Tuning a minibinder against an archaeal nucleotide hydrolase

The target was an archaeal oxidized purine nucleoside triphosphate hydrolase.

Target sequence: MIQKAEVQTLLYLLKQNEVLLIEKKRGLGKGFFNGVGGKVHENESIEEAIIRECIEEIKVLPKNIEWKALLEFINKTNKGNEFFYVHVFTCKEWEGIPEETEEAKPFWFKITEIPFDKMWEDDKYWLPHVLEGKKLFASFEFRDWKLEKGKVFFIGEINELGNKRVQKCRNSKAFSL

Starting binder sequence: KFNPTRVLLLVAQVLLSEVEEEPDTKETRKHIKGLRKAIAWLEKKLAAGNEVDTEEDKERKEEIPYTFRQVKSSLIQ

Predicted structure:
């Protein structure tokens, strides 16, 4: 169950042709660029977690956040599998100016110049699609936090078709490394 | 407008679309059945628009991610 497995959030602030990434100062992703986000605490909603993390990490209050993706991570270890779920959001409106904090340092990148070699390896398989406005589900398998394989499933645009459901899974791609 | 139940519904629907394009086998029929059961429950929860989880709801919430993982594993191989 998603609420019983660890649930995390990611938020990408967007302006024109740029995306905000943070360089993590602590924890598992230290030194990597990522979106704003973190773990969803017990008794807080996913949206509450996004707001809290954004204020804590870059001192910004996000407005009108939009859901884009669900990511599933399966990390295989010699002590068993770990399962994590991440809800990915984007946001084009906020209050405040992004600031460096003890947790993170923010940087604006042109969408064409995202530093994927300094990010978790899965990001290159899903993040460009999210930044283009697509919605998706993706599942990635790691062994001791090294990516082994994954698949991205695109979700159709509901708003384009009004009340019609779009059953669309064109060009879903599986891969092995 | 964000609703985690709707997200699960969208995921179940895209996985069903993928499995329906696979060869008709015992395994794919099992996955289709599991996904349709999940979709029916998720649609019911969205229509109810509420509320308090029953014991069946709690069991179903735990079962859905397992169903997704089983289906996804068959599609990645």
């Amino acid at each position: 169950m998603i609420q019983k497995a660890e649930v995390q959030t990611l938020l990408y602030l967007l302006k024109q042709n740029e995306v905000l990434l943070i360089e993590k100062k602590r924890g598992l992703g230290k030194g990597f660029f990522n979106g704003v986000g973190g773990k969803v605490h017990e008794n807080e909603s996913i949206e509450e977690a996004i707001i809290r993390e954004c204020i804590e990490e870059i001192k910004v209050l996000p407005k009108n956040i939009e859901w884009k993706a669900l990511l599933e991570f399966i990390n295989k270890t010699n002590k068993g599998n770990e399962f994590f779920y991440v809800h990915v959001f984007t946001c084009k409106e906020w209050e405040g100016i992004p600031e460096e904090t003890e947790e993170a340092k923010p940087f604006w990148f042109k969408i064409t110049e995202i530093p994927f070699d300094k990010m978790w390896e899965d990001d290159k398989y899903w993040l460009p699609h999210v930044l283009e406005g697509k919605k998706l589900f993706a599942s990635f398998e790691f062994r001791d936090w090294k990516l082994e394989k994954g698949k991205v499933f695109f979700i159709g645009e509901i708003n384009e078709l009004g009340n019609k459901r779009v059953q669309k899974c064109r060009n879903s791609k599986a891969f092995s490394l | 407008k964000f609703n985690p139940t709707r997200v699960l519904l969208l995921v179940a629907q895209v996985l069903l679309s993928e499995v329906e394009e696979e060869p008709d086998t015992k395994e794919t029929r099992k996955h289709i059945k599991g996904l349709r059961k999940a979709i029916a429950w998720l649609e019911k929860k969205l229509a109810a628009g509420n509320e308090v989880d029953t014991e069946e709801d709690k069991e179903r919430k735990e079962e859905i991610p397992y169903t997704f993982r089983q289906v996804k594993s068959s599609l990645i191989q």

All structures and binding effects described here were predicted by computer, not measured.

Round 1 introduced V7T/Q13W, and predicted affinity was lower. In the binder's first helix, Val7 had rested against the target's Trp67, Leu70 and His87, whereas Thr7 kept only Trp67. Trp13 reached target Val166, and binder Arg69 lost its hydrogen bond to target Tyr85. A hydroxyl may suit the largely nonpolar patch poorly, though the two mutations were not separated.

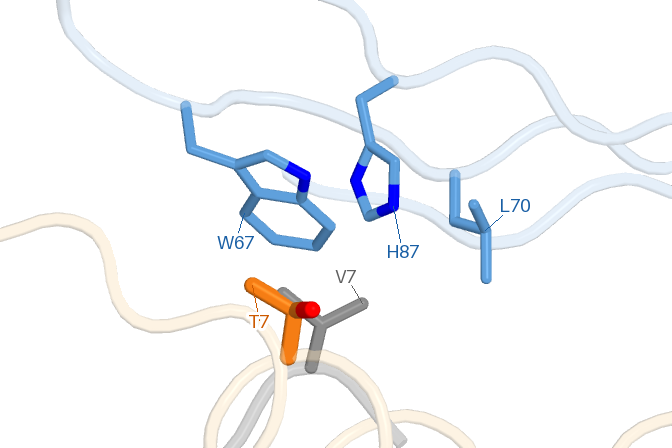
V7T beside target Trp67, Leu70 and His87, with the old side chain gray, the new one orange and target residues blue. Only one of the repeated predictions is pictured each time, with dashes for its possible hydrogen bonds; the text goes by what most predictions agree on, which may be fewer bonds.

Round 2 tried E21A/I76M, which ranked better and became the current lead. Met76, in the third helix, lay against target Lys149, Gly150 and Lys151, as isoleucine had. Ala21 grazed target Arg170, where glutamate had made no lasting contact, and binder Glu18 gained a hydrogen bond to the backbone of target Asn171. These modest changes did not reveal which mutation helped.

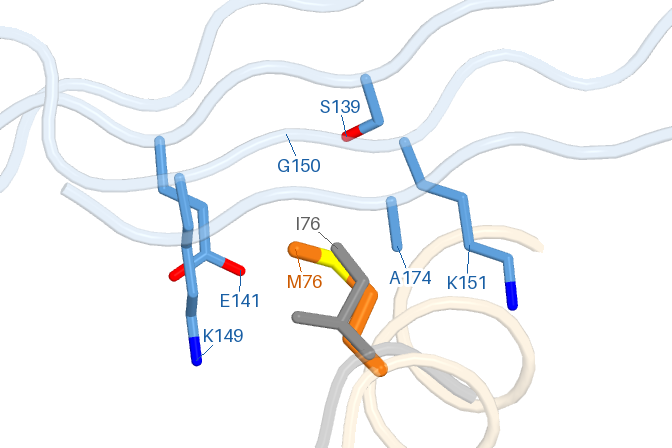
I76M with target Lys149, Gly150 and Lys151.

In round 3, E18N left predicted affinity about the same, and the current lead was kept. Asn18 still touched target Phe153 but lacked glutamate's hydrogen bonds to Asn171 and Ser172, suggesting that those bonds were dispensable.

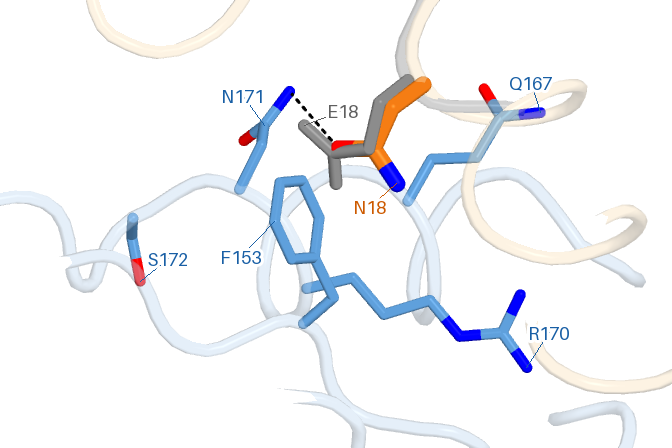
E18N with target Phe153, Asn171 and Ser172.

The round 4 variant, L15V/K72W, was expected to be a much weaker binder. It could not be placed reliably on the target. Binder Leu15 had contacted target Phe137 and Phe153, while binder Lys72 had hydrogen-bonded to Ser139 and formed a salt bridge with Glu141. Valine might have been too short for the aromatic pair, or tryptophan too bulky for the polar site.

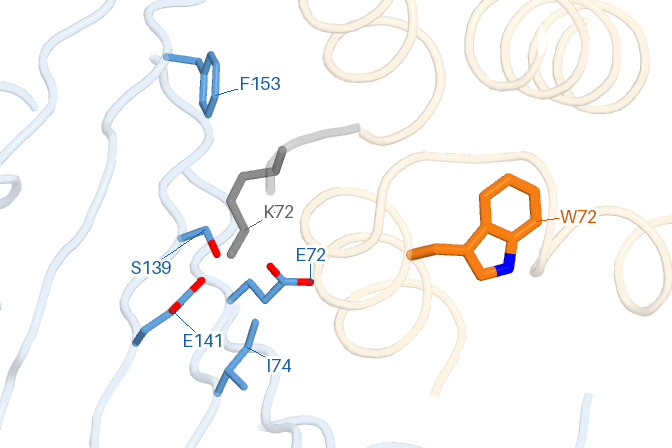
K72W, laid onto the earlier design's pose, with target Ser139, Glu141 and Phe153.

Round 5 tested E18L alone, and it ranked far worse. Leu18 touched target Phe153 and Cys169 but could not hydrogen-bond through its side chain, and binder Val14 lost contact with Phe153. Since asparagine had been tolerated without the same bonds, the likelier problem was a purely nonpolar group beside this polar stretch of the target.

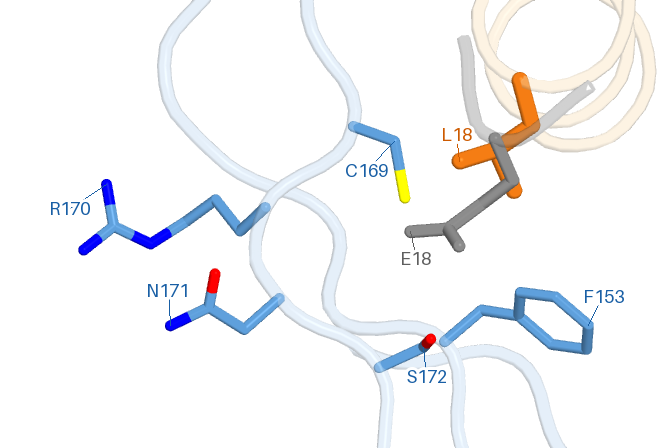
E18L with target Phe153, Cys169, Asn171 and Ser172.

With F2K/S17Q/E18I in round 6, predicted affinity was much lower. Phe2, in the binder's opening loop, had nestled among target Ile46, Glu47, Trp67, His87 and Phe89; Lys2 held none of them. The binder shifted, pulling its Val7 away from its usual partners. Gln17 hydrogen-bonded to the backbone of target Gly156 and Glu157, and Ile18 met Phe137, Phe153 and Ile155. These gains apparently could not offset the lost aromatic anchor, the nonpolar residue at 18, or both.

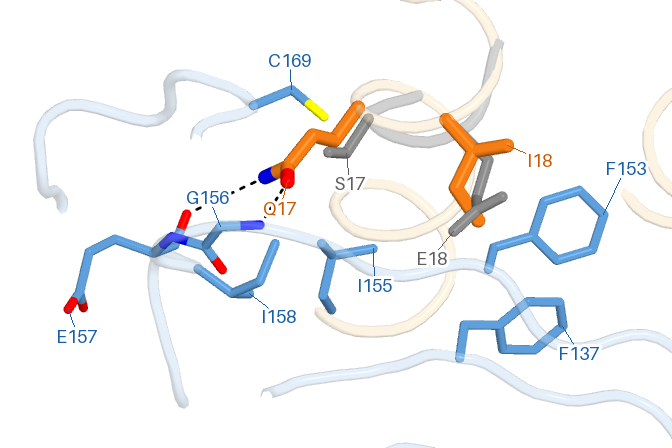
S17Q/E18I, with the old binder laid onto the new pose, near target Phe137, Phe153, Ile155, Gly156 and Glu157.

Round 7 made the single mutation K72S, which was predicted to stabilize the complex and was carried forward. Ser72 gave up lysine's salt bridge with target Glu141 but hydrogen-bonded to target Glu72 and Ser139. Binder Val11 gained contact with target Leu70, and the backbones of binder Pro65 and Arg69 bonded to target Tyr85 and Glu72, respectively, although Arg69 lost its side-chain links to those residues. The smaller residue probably let the third helix settle more snugly.

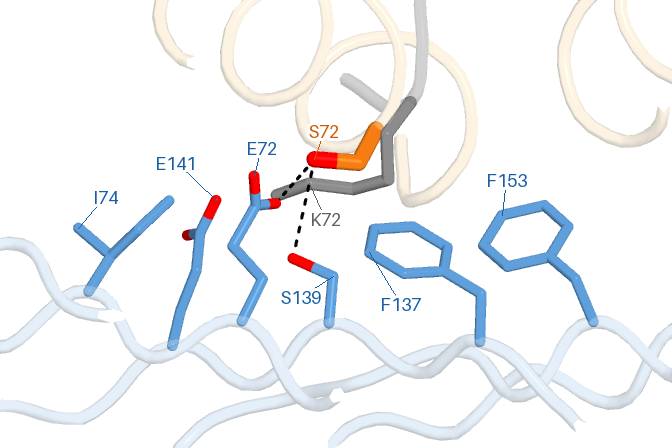
K72S with target Glu72, Ser139 and Glu141.

L15E/S73K, in round 8, ranked far worse. No dependable binding arrangement emerged. The mutations put a charge where binder Leu15 had met target Phe137 and Phe153, and replaced the serine that had hydrogen-bonded to target Glu141. Burying a carboxylate against aromatic rings is usually costly, but Lys73 could also have contributed.

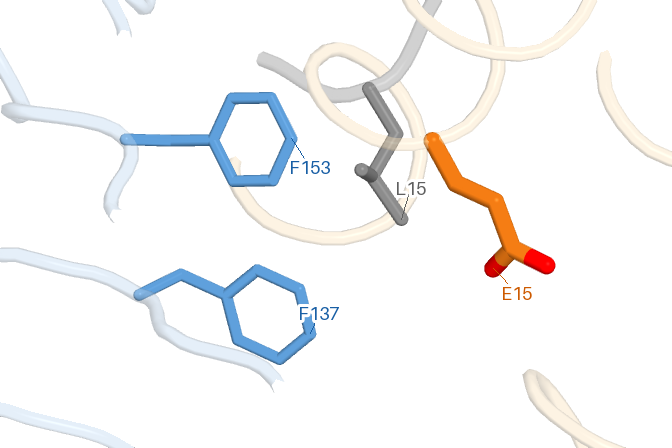
L15E with target Phe137 and Phe153.

Round 9 combined P4F/V14W/L75I and was predicted to destabilize the complex greatly. Phe4 extended proline's faint contact with target Ile46 to His87 and Phe89. Trp14 kept target Phe153 but traded Ile155 for Gln167, Lys168 and Cys169. Ile75 also stayed on Phe153, yet lost the backbone hydrogen bond to Lys151. Binder Glu18 and Ser73 lost their bonds to target Ser172 and Glu141, so the added bulk may have disturbed the surrounding fit.

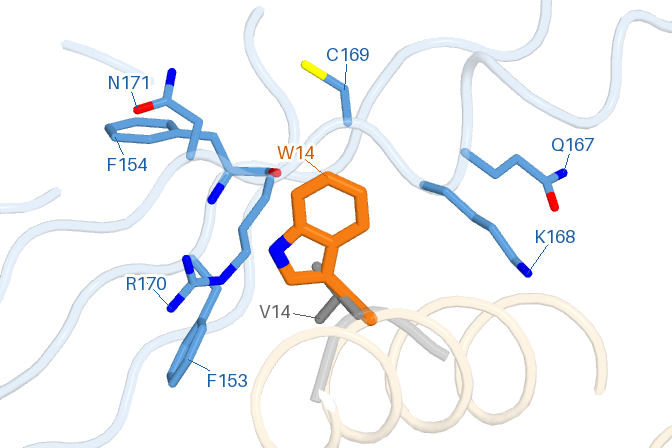
V14W with target Phe153, Gln167, Lys168 and Cys169.

For E18N/E62Q in round 10, the ranking was essentially unchanged, and neither mutation was kept. Asn18 this time preserved both the contact with target Phe153 and the bond to Ser172. Gln62, like glutamate, only brushed the target's N-terminus. Binder Ser72 and Ser73 lost their bonds to target Ser139 and Glu141 with no evident net cost.

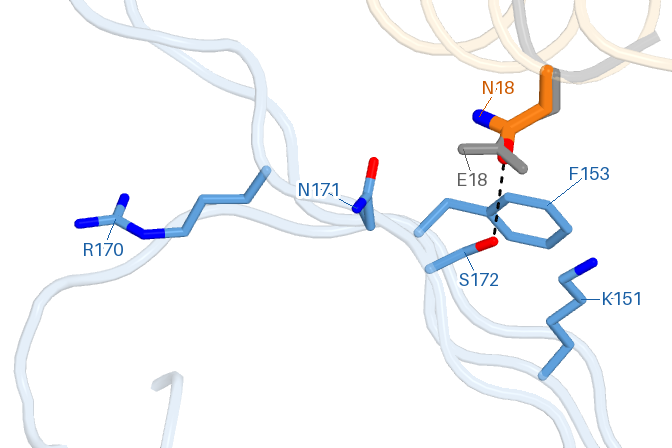
E18N with target Phe153 and Ser172.

Round 11 brought E18H/E62Q/P65F, which was expected to be a stronger binder and became the current lead. His18 lay against target Phe153, Cys169 and Arg170, exchanging the Ser172 hydrogen bond for one to the Cys169 backbone. Its polar ring plausibly suited this mixed surface. Gln62 now rested on target Lys4 and bonded to the Ala5 backbone. Phe65 swapped proline's contacts with target Ala5 and Phe83 for target Val7, keeping both the packing and the backbone bond with Tyr85. No mutation could be credited alone.

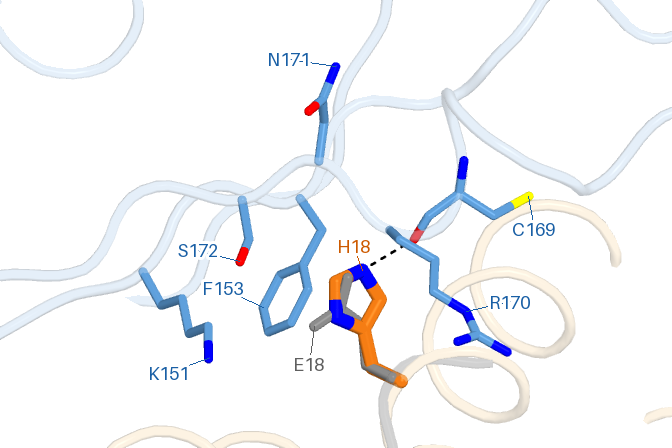
E18H with target Phe153, Cys169, Arg170 and Ser172.

Predicted affinity held steady with L10R/S17M in round 12, so the current lead stayed. Arg10 gave up leucine's contact with target Ile158 and only skimmed Ile155 and Glu160, while Met17 reached Gln167. Either both positions were forgiving or their effects cancelled.

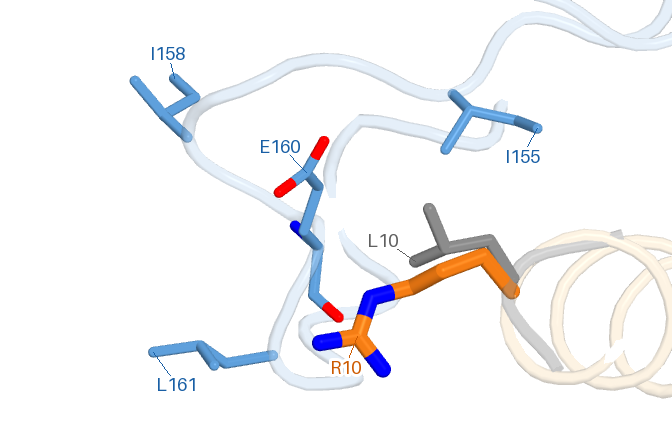
L10R with target Ile155, Ile158 and Glu160.

Round 13 tried L75F, which ranked about level and was not adopted. Phe75 kept leucine's contact with target Phe153 and added Lys151, but binder Met76 lost Lys151. The ring seemed merely to redistribute the packing.

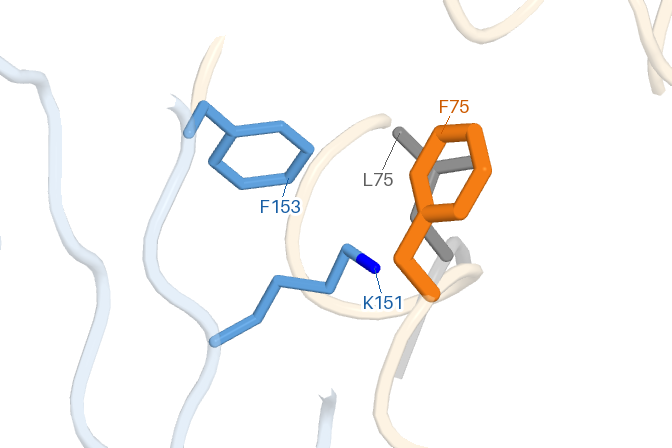
L75F with target Lys151 and Phe153.

In round 14, V14P made no appreciable difference to predicted affinity and was set aside. Valine had contacted target Phe153 and Ile155, whereas proline scarcely reached Ile155. The contacts did not explain this tolerance, especially as proline tends to distort helices.

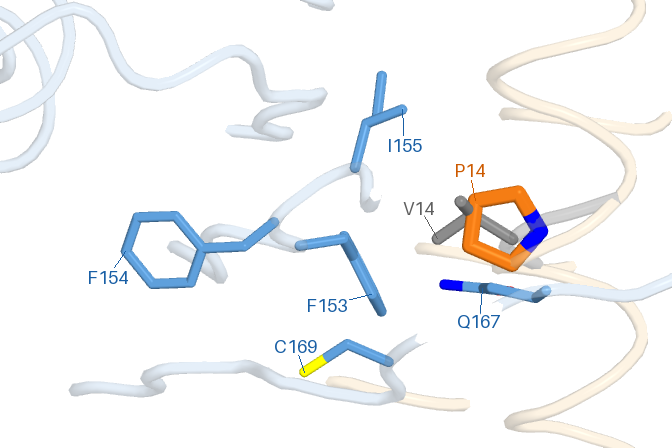
V14P with target Phe153 and Ile155.

Round 15 tested R69Q, and it ranked alongside the current lead without replacing it. Gln69 lost arginine's contact with target Phe83 and its bond to the Gln3 backbone. It retained Ile74 and the bond from its own backbone to target Glu72, suggesting that the positive charge was unnecessary.

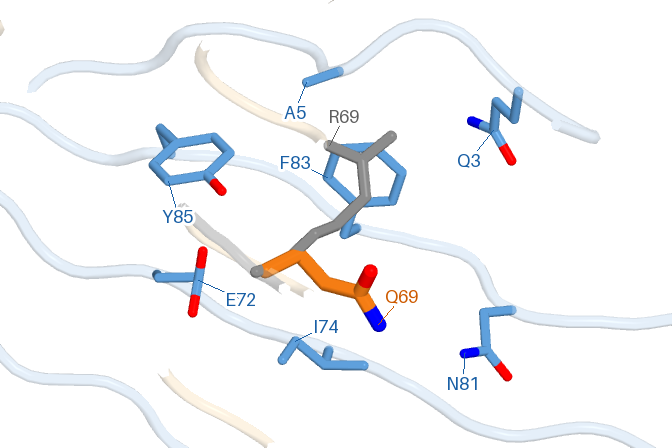
R69Q with target Gln3, Glu72, Ile74 and Phe83.

The best design came from round 11 and carried E18H/E21A/E62Q/P65F/K72S/I76M. It ranked far better than the starting binder, with a confidently modelled interface.

Final binder sequence: KFNPTRVLLLVAQVLLSHVEAEPDTKETRKHIKGLRKAIAWLEKKLAAGNEVDTEEDKERKQEIFYTFRQVSSSLMQ

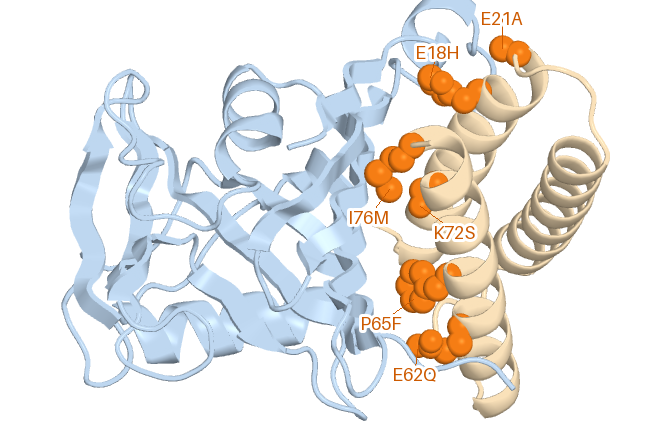
The final complex, with the target pale blue, the binder pale orange and side chains that differ from the start as orange spheres.

The predictions favored a nonpolar core on the binder: Phe2 and Val7 against the target's Trp67 and His87, Val11 against Leu70 and Phe137, and Leu15 against Phe137 and Phe153. Variants replacing Phe2, Val7 or Leu15 all ranked worse, though each carried other mutations. Around that core, the clearest preferences were a small polar serine at binder position 72, facing target Glu72 and Ser139, and a polar side chain at 18, with histidine in the best design. Ala21, Gln62, Phe65 and Met76 were favored only in combinations, while positions 14, 69 and 75 each accepted a substitution without gain. The predictions argued against aliphatic residues at 18 and, less certainly, against tryptophan at 14 or 72 and charges at 2 or 15.